Nanobody side chains against nucleoid-associated protein AXE80_03660

A helical surface that mixes methionines and leucines with lysines and glutamates poses a chemical problem: a binder must fit against greasy side chains while reckoning with the charges beside them. Here that surface belongs to nucleoid-associated protein AXE80_03660 from Wenyingzhuangia, and the binder is a nanobody.

Target sequence: MFGDMSKMMSQLQDAKKNVEEAKLRLNDILIESNSGNGLINITITASKQVKKIDVNENLLSDKEALEDYLILALNEAITKADKIQEQEMAIAAKKGMDFGL

Starting nanobody: EVQLVESGGGLVQAGGSLRLFCAASGFTSKYSEDAWLRQAPGKRREWVALISYHGTAEYAKSVKDRFTISRDNAKNTVSLQMNSLKPEDTAIYFCAKIDVVNWELQVSWGQGTQVTVSS

Modelled complex:
Amino acid sequence: MFGDMSKMMSQLQDAKKNVEEAKLRLNDILIESNSGNGLINITITASKQVKKIDVNENLLSDKEALEDYLILALNEAITKADKIQEQEMAIAAKKGMDFGL
Amino acid sequence: EVQLVESGGGLVQAGGSLRLFCAASGFTSKYSEDAWLRQAPGKRREWVALISYHGTAEYAKSVKDRFTISRDNAKNTVSLQMNSLKPEDTAIYFCAKIDVVNWELQVSWGQGTQVTVSS
């Protein structure tokens, strides 16, 4: 039977689906960062969608500090998201391309 | 994008041996997997051998114990040692690389190398 080629093609299609699904699951992975010892807290998804920014009211009168702490927290969150994306892509690839020997 | 070039094909008498090589150029991830496939005249392309990213090999039943797939990650090459060749092994042999880049599954193919086994 041509099952060997059909099995390989089916496994490739499953791997493609697993990678696509893993990319979509990034939308559900939440990442938190903070700066200024908790004066700013940011929540983003691993797909880099910002969900929440909490700014302590003490910063509302200090534009420069607010801007600086926002940059720090956002960049930290983005760096974490990049790391998680790399890990999730590798996991999805391994799962789909391991033929279960 | 990776490019694959096969070499080592030729004419050999039944019972003989050949070693095929597949050289890859371009980007590959450390999680890529490599395969050899073949296509005989008038037949569908069939799977021959696969080596997983962690080095586990699997073979089609028709070539098991006669063919050995190997990978050299430092040289970015994959080889197929073919022993005890039979006329039914006559085919164009293709290497393939399976990788995931930027959340997309990529399958790359070489142009193939002819193996002809005479009786």

All structures and outcomes here come from computation, and none from experiment. Residues are numbered sequentially along each chain, without an antibody numbering scheme. Each step mutates the working design, the best nanobody so far, and is compared with it.

The first step is E33F in CDR1, where the glutamate rests against target M97. The variant's predicted hold on the target is neither firmer nor looser, so E33 stays. The phenylalanine reaches target F99 as well as M97, but binder W47 loses target M8, and the two changes may cancel.

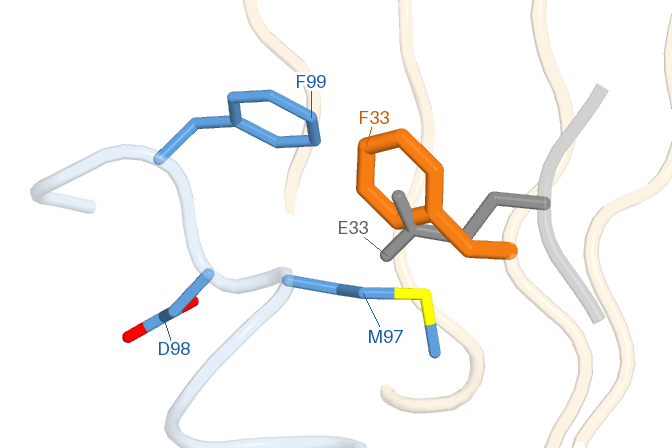
E33F near target M97, D98 and F99, with the old side chain gray, the new one orange and target residues blue. Only one of the repeated predictions is pictured each time, with dashes for its possible hydrogen bonds; the text counts only contacts that most of the models share.

L105I changes a CDR3 leucine that touches target L12. Following this mutation, the modelled complex is about equally stable, and the leucine is retained. Isoleucine meets target A15 and K16 instead, while binder W47 loses target M8, apparently rearranging the packing without improving it.

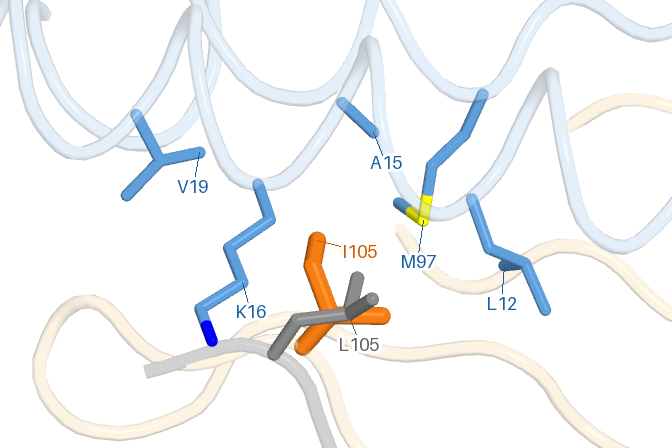
L105I near target L12, A15, K16, V19 and M97.

Next comes Y53E/N102Y/W103Y. In CDR2, Y53 lies against target K94. In CDR3, N102 grazes target M89, and W103 spreads over target V19, A22, K23, L26, Q85, E88 and M89. With these mutations, the nanobody is expected to bind worse, and they are dropped. No reliable binding arrangement emerges, so contacts cannot assign the blame.

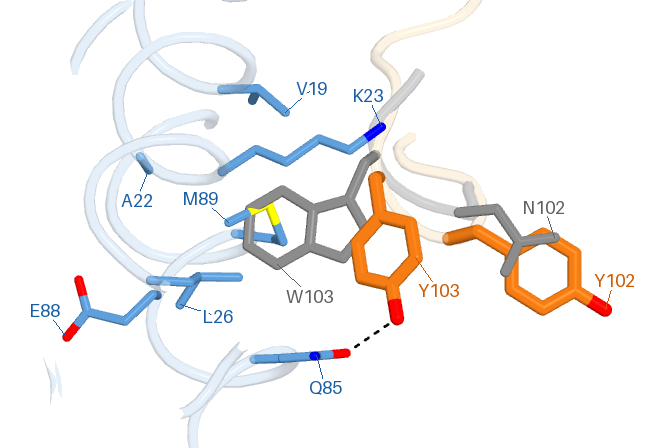
W103Y and N102Y near target V19, K23, L26, Q85 and M89.

W103Y alone replaces that same tryptophan, which bridges two helical stretches of the target. The prediction is a probable impairment, and W103 stays. The variant cannot be placed with confidence, but the smaller, more polar tyrosine plausibly covers this broad patch less well.

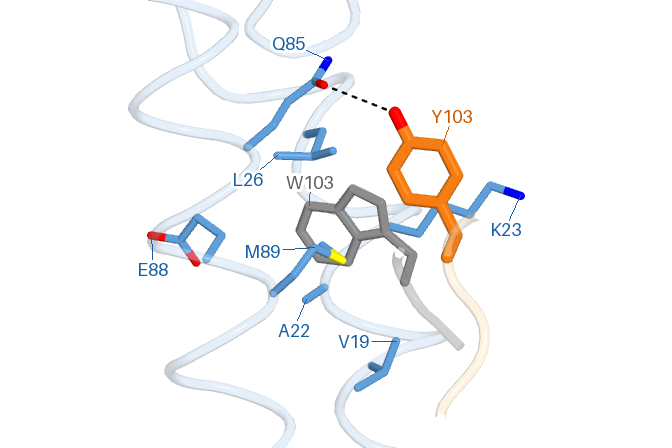
W103Y near target V19, A22, K23, L26, Q85, E88 and M89.

E33W returns to the glutamate beside target M97. Judged against the working design, this variant's predicted hold is firmer, and E33W is carried forward. Tryptophan lies against target M97, D98 and F99 and hydrogen-bonds to the M97 backbone. Its larger ring and its NH donor, which phenylalanine lacks, may explain why the two aromatics fare differently.

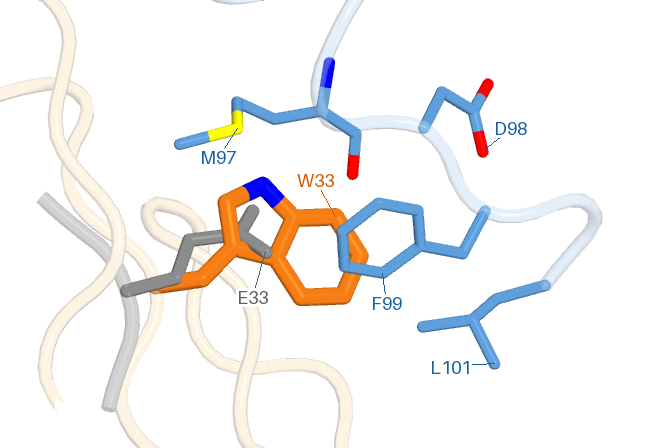
E33W near target M97, D98, F99 and L101.

In E58M/V100F/W103T, CDR2 residue E58 starts against target F2 and L101, CDR3 residue V100 against target V19, M89 and A93, and W103 across its helical patch. Following these mutations, the complex is predicted to be far less stable, and they are discarded. There is no dependable pose to inspect. Shrinking the tryptophan could contribute, though its effect is not isolated.

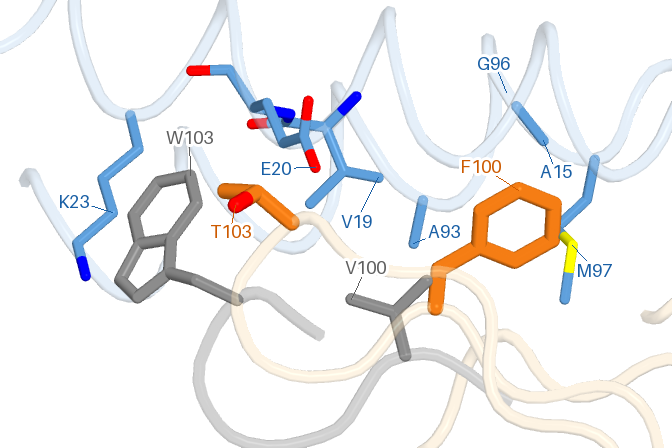
W103T and V100F laid onto the earlier design's pose, near target V19, K23, A93 and M97.

W103L puts leucine in place of the ring spanning target V19 to L26 and Q85 to M89. If it is made, the nanobody is expected to bind worse, so the working design stands. Leucine keeps only target K23, L26, Q85 and M89, and that reduced coverage is a likely cost. The pose also shifts: binder Y31 gains target E86, binder W33 trades target F99 for K94, and binder V100 loses target A93.

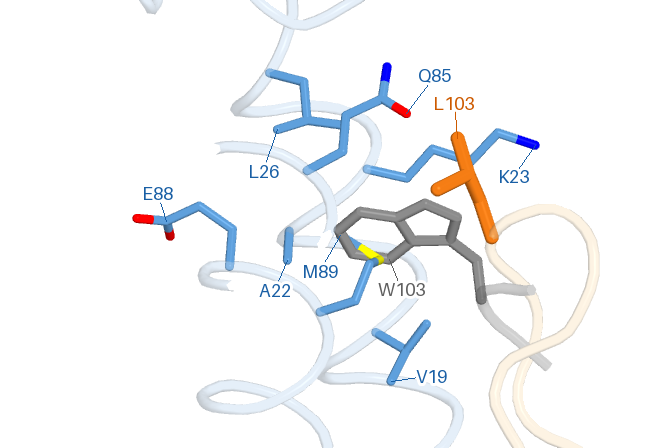
W103L near target V19, A22, K23, L26, Q85, E88 and M89.

E58K/D99Q/W103L combines that replacement with changes to E58, which touches target F2 and L101, and CDR3 residue D99, which brushes target M97. The computed verdict is a probable improvement, and all three enter the working design. K58 touches target L101, Q99 has no steady partner, and L103 sits as in the previous step. The pose shifts with the same gains and losses as there, but binder W33 also gains target A93 and binder Y53 leaves target K94.

Since W103L alone is unfavorable, the benefit presumably depends on one or both of its companions. Each removes a negative charge, which may suit a target rich in acidic residues, but the contacts do not establish this.

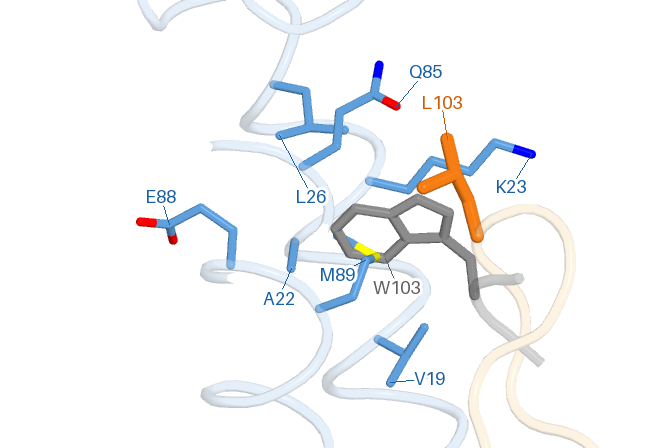
W103L, as part of E58K/D99Q/W103L, near target K23, L26, Q85 and M89.

L103G removes the side chain now resting on target K23, L26, Q85 and M89. The variant's predicted hold is far looser, and leucine stays. Glycine only skims target V19, K23 and M89, which suggests that this patch needs nonpolar bulk.

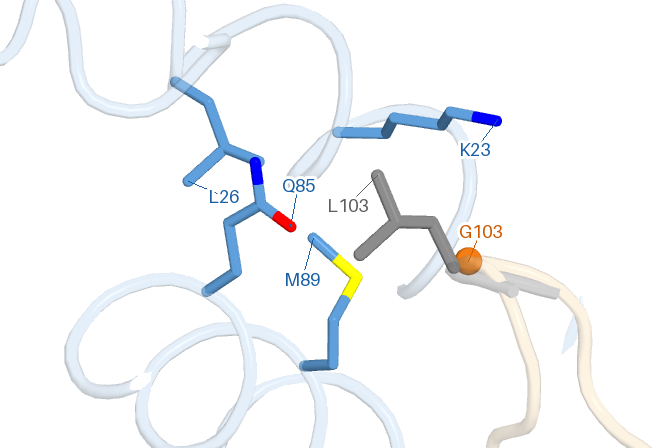
L103G near target K23, L26, Q85 and M89.

Y31I/I98V/V100G alters CDR1 residue Y31, against target E86 and A90, and CDR3 residues I98, against target L12 and M97, and V100, against target V19 and M89. The modelled complex is then less stable, and the set is dropped. I31 adds target M89 and V98 keeps its predecessor's partners, while G100 scarcely reaches M89. Lost CDR3 packing is a possible cause, though this step cannot separate the mutations.

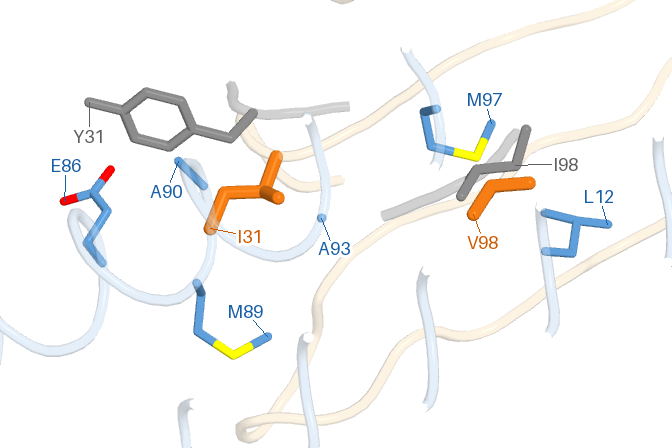
Y31I and I98V near target L12, E86, M89, A90 and M97.

L103D swaps the leucine on target K23, L26, Q85 and M89 for aspartate. With this change, the nanobody is expected to bind far worse, so L103 remains. Aspartate touches target K23 and M89 and hydrogen-bonds to Q85 but loses L26, while binder L50 gains target L101. The hydrogen bond probably cannot repay the cost of drawing a carboxylate out of water onto a greasy patch.

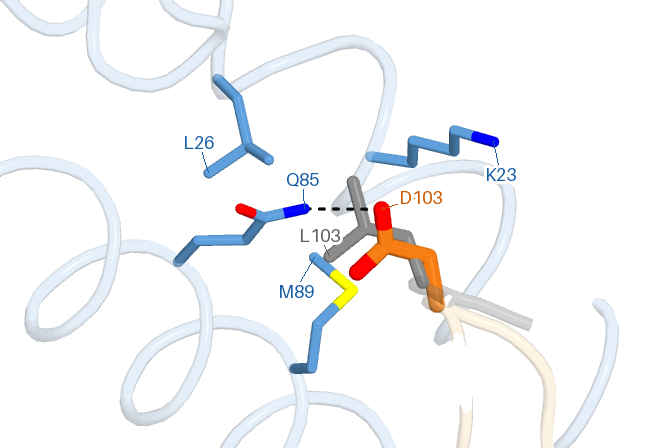
L103D near target K23, L26, Q85 and M89.

Before Y31W/I98L/L105I, Y31 touches target E86 and A90, I98 touches target L12 and M97, and L105 now lies along target A15, K16 and V19. The prediction is a probable large impairment, and none is kept. W31 adds target Q87 and a hydrogen bond to E86, L98 loses target L12, I105 keeps the same neighbors, and binder Y53 regains target K94. Either the bulky ring or the lost L12 contact could be responsible.

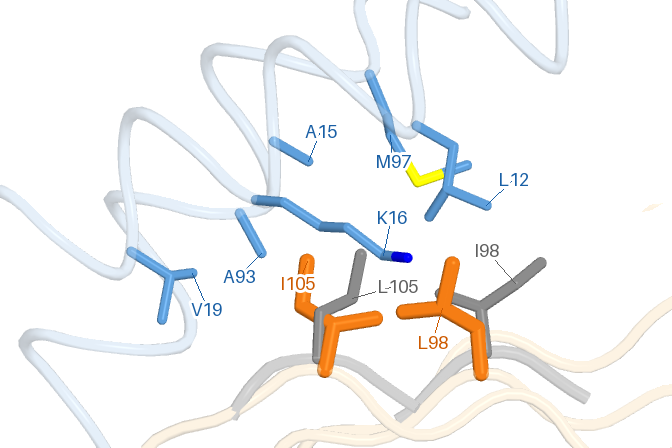
L105I and I98L near target L12, A15, K16, V19 and M97.

K58M replaces the lysine beside L101, the target's terminal residue. Against the working design, the predicted hold is far looser, and lysine stays. Methionine touches target F2, F99 and L101, while binder L105 loses target V19. These contacts do not readily explain so large a drop, and the positive charge may matter more than the added packing.

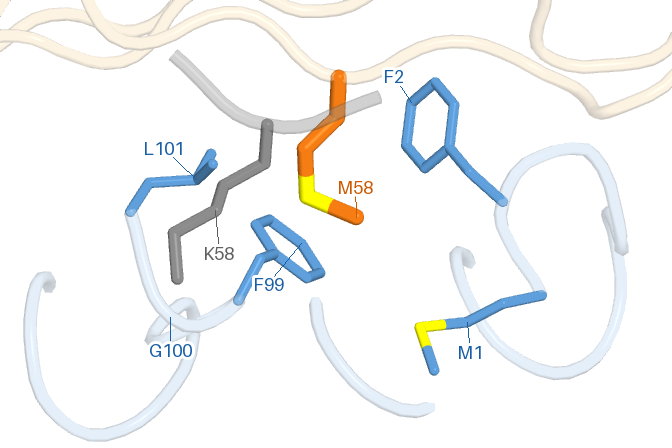
K58M near target M1, F2, F99, G100 and L101.

I98F/L103E/E104D acts within CDR3, where I98 meets target L12 and M97, L103 covers target K23, L26, Q85 and M89, and E104 grazes target V19 and K23. Following these mutations, the computed complex is far less stable, and they are set aside. No trustworthy pose results. Harm from an acid at position 103 would agree with L103D, but the other mutations may contribute.

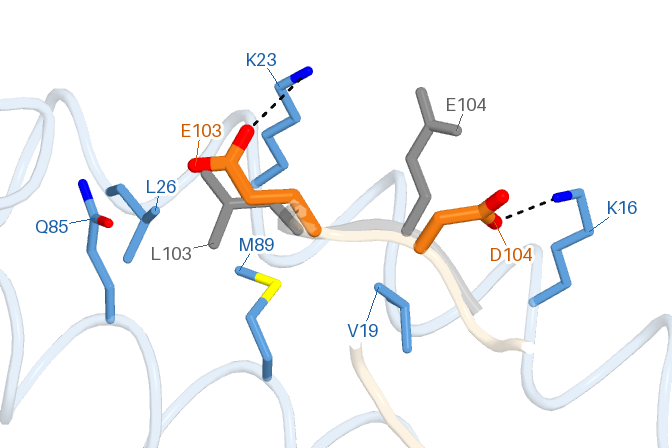
L103E and E104D near target K16, V19, K23, L26, Q85 and M89.

Y31I by itself changes the tyrosine on target E86 and A90. If it is made, the nanobody is expected to bind better, and it joins the working design. Isoleucine keeps both partners and adds target M89, perhaps because a compact, branched side chain fits this helix more closely. As the pose shifts, binder W47, I98 and W109 gain target L101, F99 and M8, respectively. The earlier loss with Y31I/I98V/V100G thus appears to stem from its CDR3 changes.

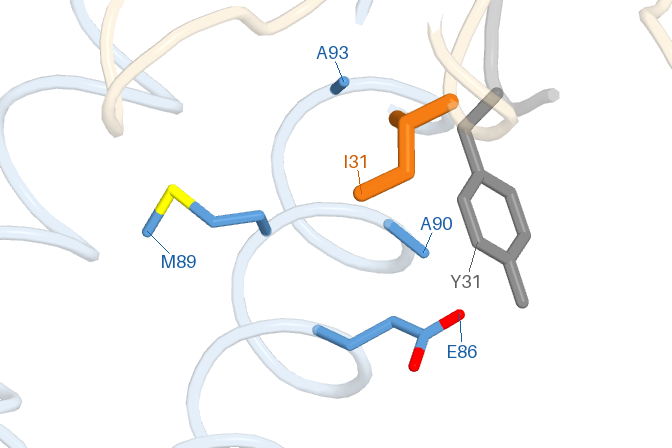
Y31I near target E86, M89, A90 and A93.

I31F exchanges that isoleucine, on target E86, M89 and A90, for an aromatic ring. The computed result is a probable large impairment, so I31 stays. Like tyrosine, phenylalanine touches target E86 and A90 but misses M89, suggesting that shape matters here beyond hydrophobicity.

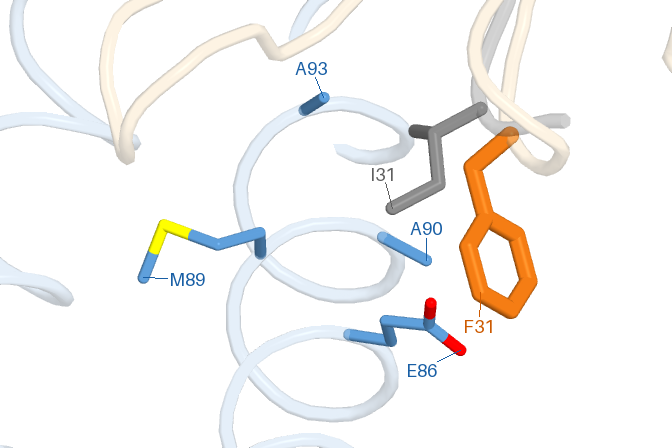
I31F near target E86, M89, A90 and A93.

L105F enlarges the leucine along target A15, K16 and V19. The predicted hold is neither firmer nor looser, and leucine is kept. Phenylalanine adds target L12, and binder V100 picks up target V19. The site seems to have room for a ring without rewarding it.

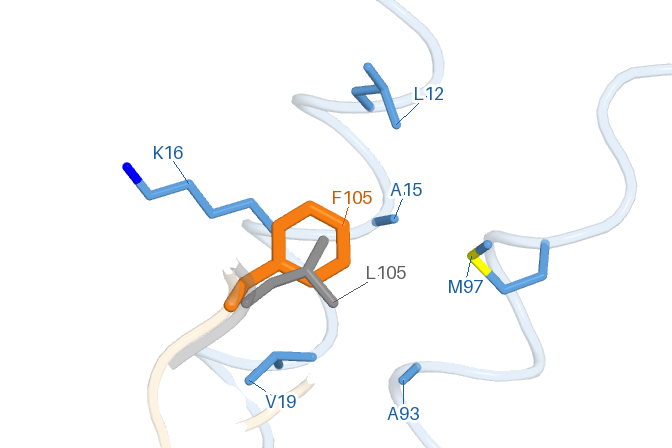
L105F near target L12, A15, K16 and V19.

The best design overall carries Y31I/E33W/E58K/D99Q/W103L. It is predicted to bind far better than the start, with a confidently modelled interface.

Final nanobody: EVQLVESGGGLVQAGGSLRLFCAASGFTSKISWDAWLRQAPGKRREWVALISYHGTAKYAKSVKDRFTISRDNAKNTVSLQMNSLKPEDTAIYFCAKIQVVNLELQVSWGQGTQVTVSS

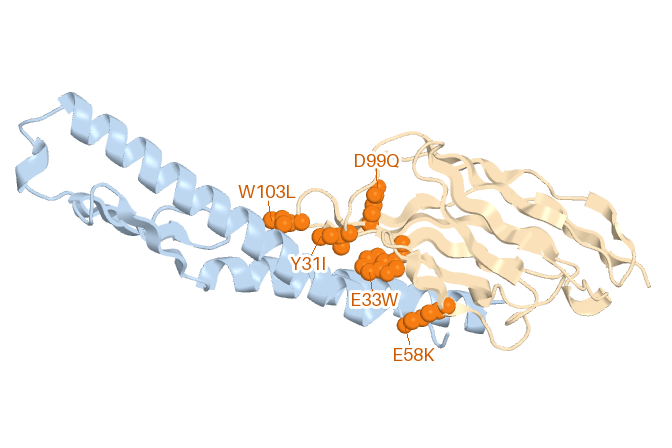
The final complex, with the target pale blue, the binder pale orange and side chains that differ from the start as orange spheres.

The predictions favor a largely nonpolar binding face fitted to the target's helices and tail. In CDR1, they favor isoleucine at 31 against target E86, M89 and A90, and tryptophan at 33, which ends up against target A93, K94 and M97. In CDR3, position 103 needs a substantial hydrophobic side chain over target K23, L26, Q85 and M89. Leucine serves, although tryptophan does better in the direct comparison. Position 105 tolerates leucine, isoleucine or phenylalanine, and lysine is favored at 58, near the target's terminus.

Binder I98 and V100 add packing on target L12, M97, F99 and M89 and are reasonable to preserve, though they change only in combinations. Binder R45, W47, L50, V107 and W109, never mutated here, complete the face over target M8, Q11, L12 and the tail. The predictions argue against glycine, aspartate or tyrosine at 103, phenylalanine at 31 and methionine at 58, and against assuming that an extra contact or hydrogen bond makes a better binder.